User: The target is a phosphoenolpyruvate–glycerone phosphotransferase from the Terrabacteria group, possibly just one domain: MVGLVIVSHSEKIAEGVRDLAKQIAGEAVRIEAAGGVADHKIGTDALRIEHAIRLADTGDGAVVLLDLGSAVLSTETALEFLDDARRGRVLIADAPLVEGTMTAAICASTGASLKEVVSAAKEACNANKL

The starting binder is an antibody Fv, numbered sequentially along each chain: VH: QVQLVQSGAEVKKPGASVKVSCKASGYDFLLYYMVWVRQAPGQGLEWMGDLQPVSGRAFYSENFKGRVTMTRDTSTSTVYMELSSLRSEDTAVYYCARLDVSFDTLDHWGQGTLVTVSS VL: DIQMTQSPSSLSASVGDRVTITCQASQDILFNLSWYQQKPGKAPKLLIYYANILEDGVPSRFSGSGSGQDYTLTISSLQPEDFATYYCLQFSVRSQTFGQGTKLEIK

Predicted complex (target, then binder):
């Protein structure tokens, strides 16, 4: 089952999005939060991201969701710490953090493939609130 | 102490290439991206691209793709920027800067390298 | 690419003045904006990141504010060493983009 990694510049945002997604998609989907830096400060931590990836990927890969596009660079740094096989099954979704995570989590819960989960996350950008 | 020491000034003719070096010290070279930023005389700062030092992968600004190549040598903690097919408009000071992806900052800068392109 | 527009392009002020420089993005950049100071012949220096967090060693007379597309750098009481050019930089979308700069000159 594809796992999810929630990256945010805020620890609380990453944890809150994870908690909401677990409620909606159920406990079978591995959803890990990697937000903030030490001492609850704003920022991203490549080592936290790496750890979350290792927990989320059980062999079927993981999808990374981001709050700001610059978190891509921290995530890419984290990917460099992984072996080639795991790195090759981790994809970053270009998606809104909250809506993309909810859609990706539901999709992953159906046993969908890594590419299908990424596509579901990206489609969330078409949802309007108004 | 974090230091970024760049190679010296260069004078080039149109159509030539230039390669500027940036030697890093005082930090773990592999944990930070390196960025190249240029500044034409009397003009603003222009982002050229970034390089991930572990993989050597670079991402180039659209304005420079096809003419710029960024490389590194991990054994010497040195990053290189090569700009080809030089034009007079490429006359500028070229800076390397360390990108701290944790905070999205260019927190340390090299001293700059003046490249003059004249016929 | 995100367009970053600074206002004003240049500004004359006296020591002790309160100065405000603005930066407008062509789309929402979600606080992922930094401010840099550059003196003639020198490399830029980081002042502020994430719109309003001061870099270590930066005097408290510097402050940042804003959200969405609109961001502001304020110098509460201008000092002689503050006459420089100021740049904003967006970090929300790769490739990152600088504003065109604001030159702050002594009156």

Where do they meet?

Reply: The site spans the target's helical residues Leu47, Gly69, Ser70, Val72, Leu73, Ser74, Glu76, Thr77, Glu80 and Phe81, and its loop residues His9, Val37, Ile42 to Asp45, and Leu68. The structures and effects here come from a prediction model, and real binding may differ. Each mutant is compared with the baseline, the best design so far.

User: What's the binding verdict on heavy-chain Arg57Gly?

Reply: Indifferent: no real change is predicted. Arg57, in CDR-H2, forms a salt bridge with target Glu80, while glycine makes no steady contact. The bridge apparently contributes little, as often happens when water competes for the charges. The baseline keeps arginine.

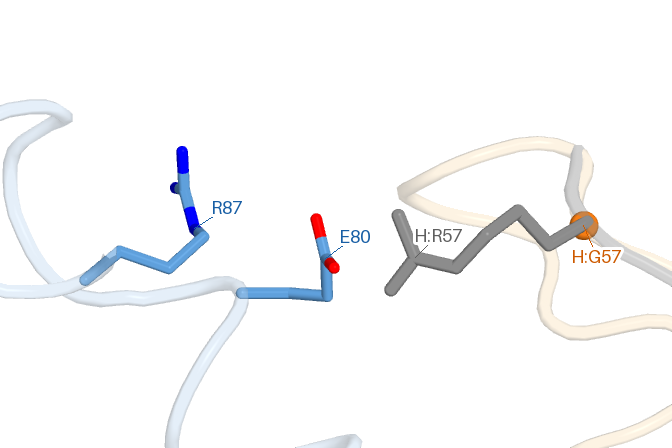
Heavy-chain Arg57Gly with target Glu80 and Arg87, showing the old side chain in gray, the new in orange and target residues in blue. In every panel, a dashed line is a polar contact in that particular model; only those that persist from model to model count as bonds in the text.

User: Does the heavy-chain Pro53Thr mutant still hold onto the target as well as before?

Reply: Yes, and even better in the prediction. Neither residue has a steady target contact, but its CDR-H2 neighbors gain some: Gln52 hydrogen-bonds to the backbone of target Glu76, and Ser55 rests against target Glu80. Removing proline's rigid ring may let the loop settle against the helix. Thr53 joins the baseline.

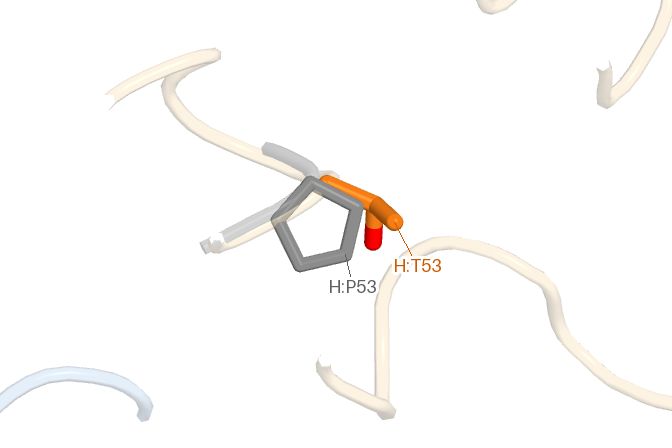
Heavy-chain Pro53Thr, with no target residue near enough to draw.

User: Say what heavy-chain Ser102Lys does to the interaction.

Reply: Nothing notable; the interaction is expected to hold. This CDR-H3 position keeps its backbone-to-backbone hydrogen bond with target Thr44. Serine's additional bond to that backbone gives way to lysine packing against target Val37, perhaps an even trade. Ser102 stays.

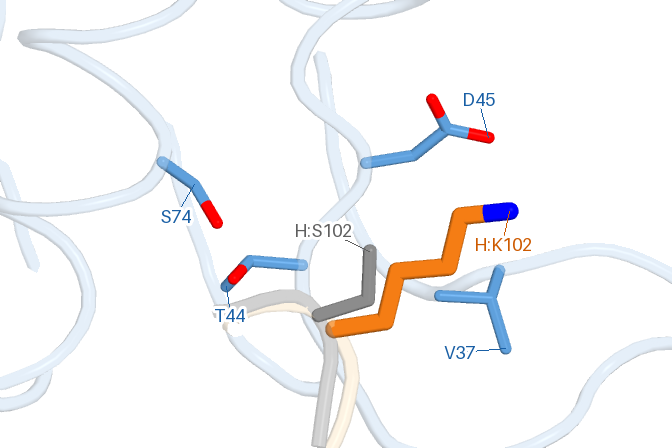
Heavy-chain Ser102Lys with target Val37, Thr44, Asp45 and Ser74.

User: How's binding affected by heavy-chain Tyr33Lys + light-chain Asn32Phe?

Reply: Very negatively, the model predicts. Tyr33, in CDR-H1, lies against target Leu73 and hydrogen-bonds to target Glu76; lysine only grazes target Thr77. In CDR-L1, phenylalanine trades asparagine's hydrogen bond to target Ser70 for packing against His9, Leu68 and Ser70. Heavy-chain Gln52 also loses its bond to the target backbone. Losing the tyrosine ring is a plausible cost, but the two effects can't be separated. Neither substitution is kept.

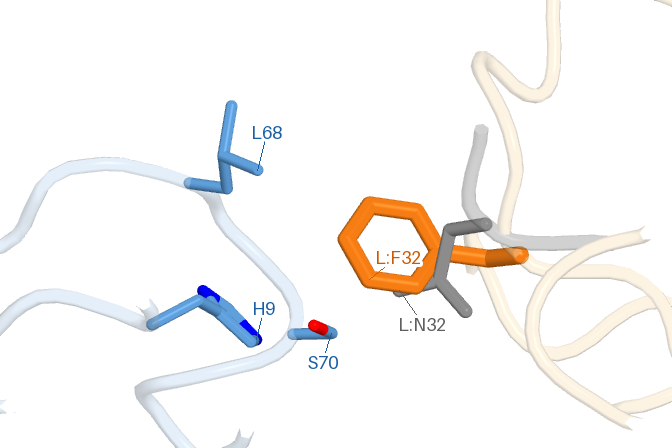
Light-chain Asn32Phe with target His9, Leu68 and Ser70.

User: What's the verdict on heavy-chain Tyr33Asn alone?

Reply: Unfavorable: weaker predicted binding. Asparagine just brushes target Thr77, losing both the Leu73 packing and the Glu76 hydrogen bond. Heavy-chain Val54 gains contact with target Phe81, but that doesn't compensate. A short polar side chain seems unable to replace a ring that covers a leucine while reaching a glutamate. Tyr33 stays.

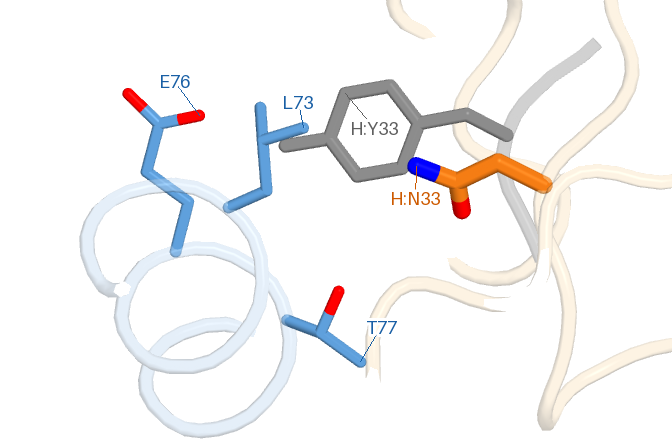
Heavy-chain Tyr33Asn with target Leu73, Glu76 and Thr77.

User: Does heavy-chain Gln52Lys hold on as well as the baseline?

Reply: No, it is predicted to hold on far less well. Lysine replaces glutamine's hydrogen bond to the backbone of target Glu76 with salt bridges to Glu76 and Glu80. Those look attractive, so the contacts don't readily explain the drop. Possibly the bridges cannot repay the cost of stripping water from the charges and losing the backbone bond. Gln52 remains.

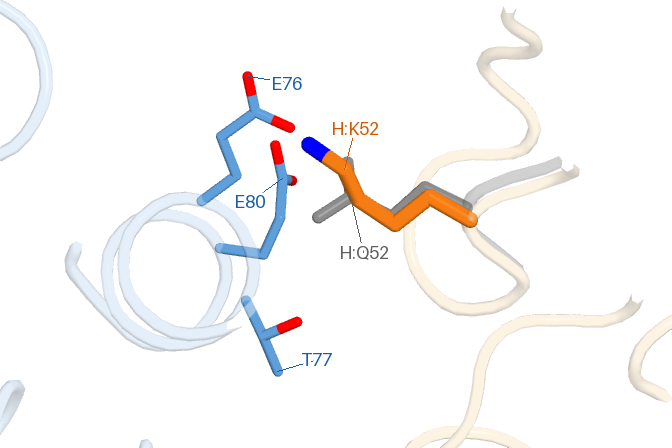
Heavy-chain Gln52Lys with target Glu76, Thr77 and Glu80.

User: Say what heavy-chain Tyr33Asn + light-chain Leu30Ile does.

Reply: It loosens the modelled interaction. Asn33 again gives up target Leu73 and Glu76. In CDR-L1, Leu30 packs against target Leu68, which isoleucine hardly reaches. Tyr33Asn is already unfavorable alone, so there is no clear sign of what isoleucine contributes. The baseline is unchanged.

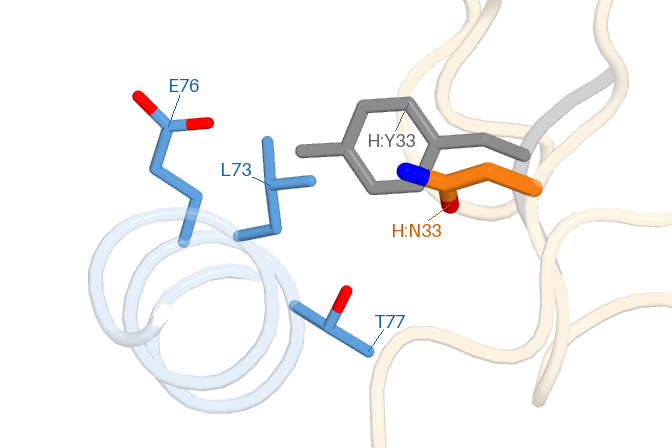
Heavy-chain Tyr33Asn with target Leu73, Glu76 and Thr77.

User: How's binding affected by heavy-chain Ser55Asp + Phe103Ile?

Reply: Predicted binding falls sharply. Asp55 still lies against target Glu80, but now puts two negative charges together. In CDR-H3, Phe103 packs against target Val37, whereas isoleucine only skims target Ile42 and Gly43. The heavy chain also loses Arg57's salt bridge and Ser102's extra bond to target Thr44. Repulsion and lost packing could both contribute, and neither substitution is kept.

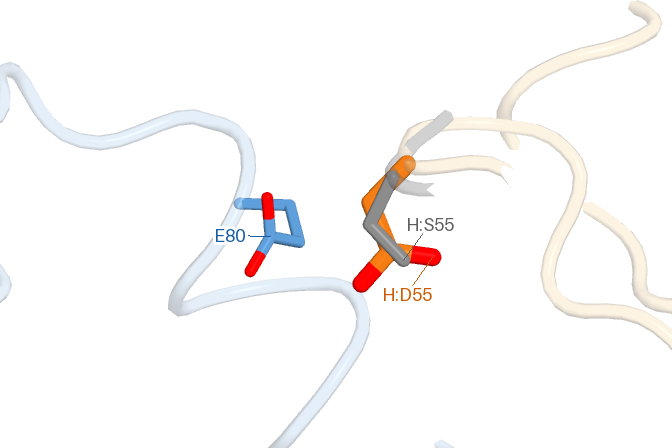
Heavy-chain Ser55Asp with target Glu80.

User: What's the verdict on heavy-chain Tyr33Arg + Ser102Asn?

Reply: Unfavorable, with weaker binding expected. Arg33 forms a salt bridge with target Glu76 but leaves Leu73 behind, and heavy-chain Gln52 loses its backbone partner. Asn102 keeps the backbone pairing with target Thr44, while its other hydrogen bond moves to the backbone of target Ala46. The result fits a need for the ring at position 33, though asparagine may share the cost. Both are dropped.

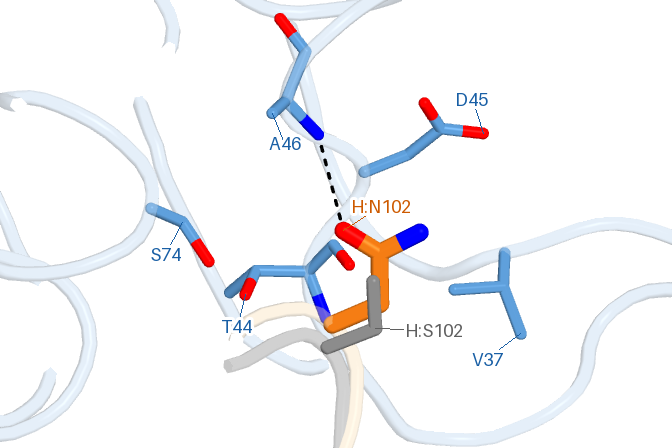
Heavy-chain Ser102Asn with target Val37, Thr44, Asp45, Ala46 and Ser74.

User: Does heavy-chain Val101Thr + light-chain Ser92Asp hold on as well?

Reply: Yes, and the model has it holding better. In CDR-H3, threonine keeps valine's backbone hydrogen bonds to target Thr44 and Ser74 and its packing against Leu73. Similar in shape but carrying a hydroxyl, it adds a hydrogen bond to Ser74. Position 92, in CDR-L3, only grazes target Gly69 and Ser70 either way.

Elsewhere, heavy-chain Leu30 and Leu31 gain packing against target Phe81 and Leu47 respectively, and light-chain Val93 against target Gly69. Light-chain Leu30 and Asn32 lose their packing and hydrogen bond, respectively. The hydroxyl is an appealing explanation, but isn't tested alone. Both substitutions enter the baseline.

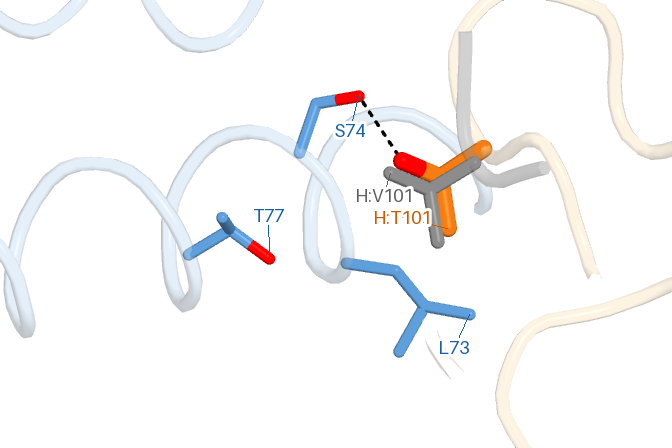
Heavy-chain Val101Thr with target Leu73, Ser74 and Thr77.

User: Say what light-chain Val93Ile does.

Reply: Little; the computed interaction holds. Valine, in CDR-L3, sits against target Gly69, Val72 and Leu73, and isoleucine retains the last two. This nonpolar patch seems to accept either branched side chain. Val93 stays.

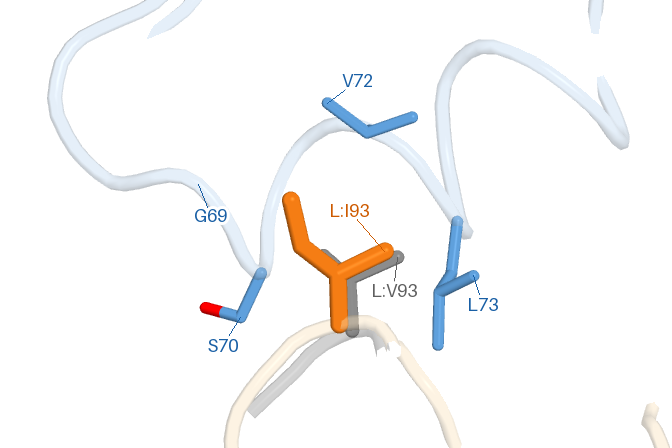
Light-chain Val93Ile with target Gly69, Ser70, Val72 and Leu73.

User: How's binding affected by heavy-chain Arg57Lys + light-chain Asp92His?

Reply: Negatively, in the prediction. Arg57 has no steady contact in this baseline, and lysine scarcely reaches target Glu80. His92 only brushes target Ser70, but neighboring Val93 loses target Gly69 and Val72, even as light-chain Asn32 regains its Ser70 bond. Since position 57 tolerates glycine in an earlier background, histidine disturbing CDR-L3 is the likelier cause, though unproven. Neither is kept.

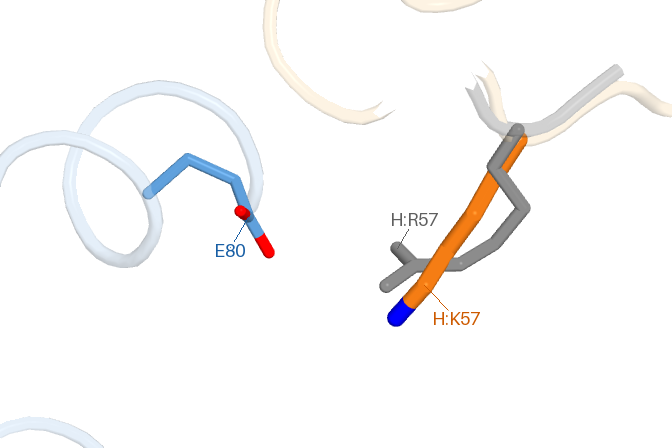
Heavy-chain Arg57Lys with target Glu80.

User: What's the verdict on heavy-chain Leu30Ser + Tyr33Gly?

Reply: Strongly unfavorable: much weaker predicted binding. Serine gives up leucine's packing against target Phe81 and only grazes Thr77, while glycine loses tyrosine's contacts with target Leu73 and Glu76. Removing two large CDR-H1 side chains probably uncovers nonpolar surface, which regained light-chain contacts with target Leu68 and Ser70 don't offset. The baseline stands.

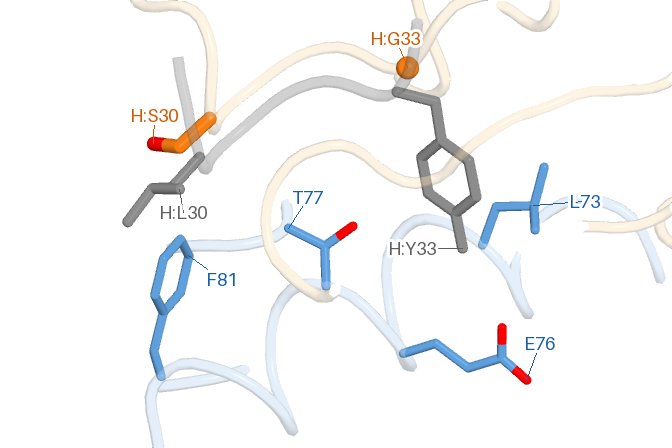
Heavy-chain Leu30Ser + Tyr33Gly with target Leu73, Glu76, Thr77 and Phe81.

User: Does light-chain Asn32Asp + Ile53Glu hold on as well?

Reply: Yes, it is expected to hold on better. Position 32 has only a glancing contact with target Ser70 before and after, and position 53, in CDR-L2, has no steady contact. Heavy-chain Asp104 even loses its hydrogen bond to Ser70, so the contacts don't explain the gain. Both substitutions are carried forward.

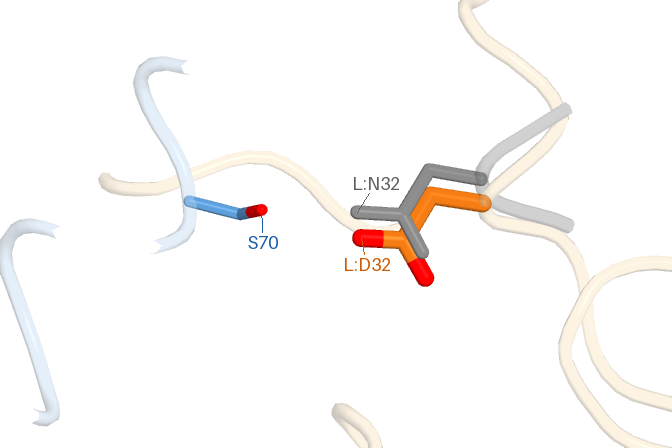
Light-chain Asn32Asp with target Ser70.

User: Say what heavy-chain Phe103Leu does.

Reply: It greatly loosens the predicted interaction. Leucine loses phenylalanine's packing against target Val37 and hardly touches Ile42. Neighboring Ser102 again loses its extra bond to target Thr44, and gains elsewhere, including hydrogen bonds from heavy-chain Tyr33 and Asp104, don't compensate. Together with the isoleucine mutant, this suggests that the ring's reach and shape matter beyond hydrophobicity. Phe103 stays.

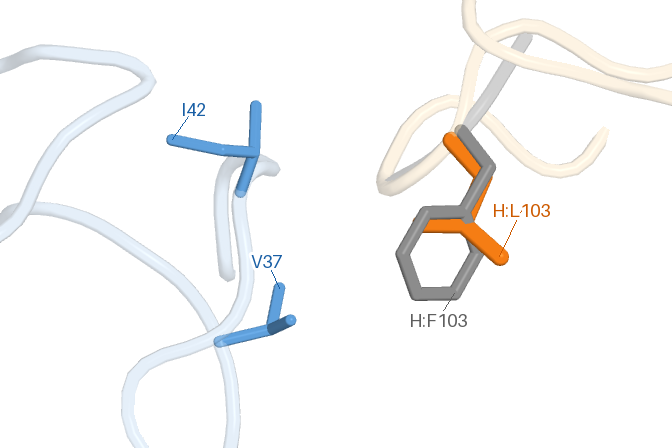
Heavy-chain Phe103Leu with target Val37 and Ile42.

User: How's binding affected by heavy-chain Gln52Arg + Ser102Asn?

Reply: Negatively, the model suggests. Arg52 swaps the hydrogen bond to the backbone of target Glu76 for a salt bridge with that residue. Asn102 spreads its contacts over target Thr44, Asp45, Ala46 and Ser74. Meanwhile, heavy-chain Leu30, Leu31 and Tyr33 lose their packing against target Phe81, Leu47 and Leu73, respectively. The added polar contacts may come at the expense of nonpolar fit, though neither substitution is isolated. Both are dropped.

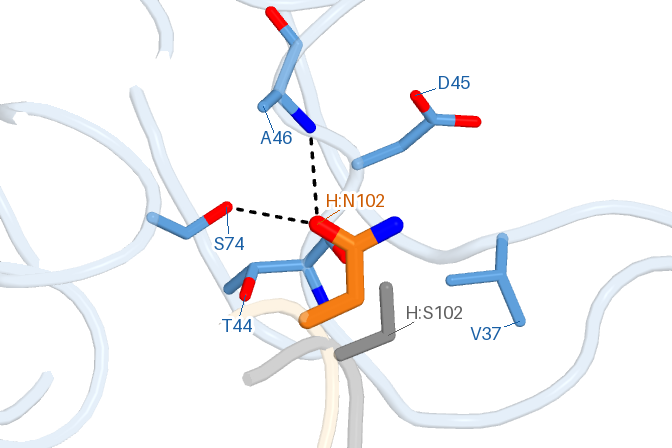
Heavy-chain Ser102Asn with target Val37, Thr44, Asp45, Ala46 and Ser74.

User: Which design is best overall, and what does this target want?

Reply: The best carries heavy-chain Pro53Thr + Val101Thr and light-chain Asn32Asp + Ile53Glu + Ser92Asp. It is predicted to bind far better than the start, with a confidently modelled interface. Its sequence is: VH: QVQLVQSGAEVKKPGASVKVSCKASGYDFLLYYMVWVRQAPGQGLEWMGDLQTVSGRAFYSENFKGRVTMTRDTSTSTVYMELSSLRSEDTAVYYCARLDTSFDTLDHWGQGTLVTVSS VL: DIQMTQSPSSLSASVGDRVTITCQASQDILFDLSWYQQKPGKAPKLLIYYANELEDGVPSRFSGSGSGQDYTLTISSLQPEDFATYYCLQFDVRSQTFGQGTKLEIK

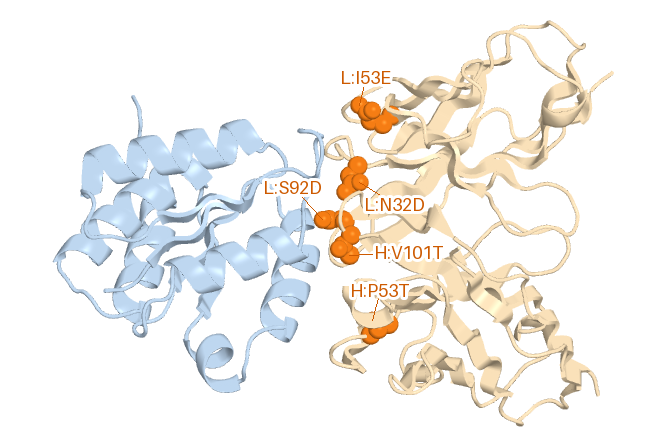
The final complex, with the target in pale blue, the binder in pale orange and side chains that differ from the start as orange spheres.

The predictions favor covering the target's nonpolar patches. In the heavy chain, that means aromatic Tyr33 on target Leu73, aromatic Phe103 on target Val37, and leucines 30 and 31 around target Phe81 and Leu47. In the light chain, valine or isoleucine at 93 suits target Val72 and Leu73.

For polar contacts, they favor neutral heavy-chain residues: Gln52 bonding to the backbone of target Glu76, Thr101 to target Ser74, and the backbone of position 102 to target Thr44. Away from close contact, they favor threonine over proline at heavy-chain 53, and the acidic light-chain residues at 32, 53 and 92, although those appear only in paired substitutions.

They argue against replacing either aromatic ring with the smaller or charged residues tried and, less certainly, against an acid at heavy-chain 55 beside target Glu80. Above all, the target's glutamates are no reason in themselves to add positive charge: every mutant that makes a new salt bridge to them from heavy-chain 33 or 52 is predicted to bind more weakly.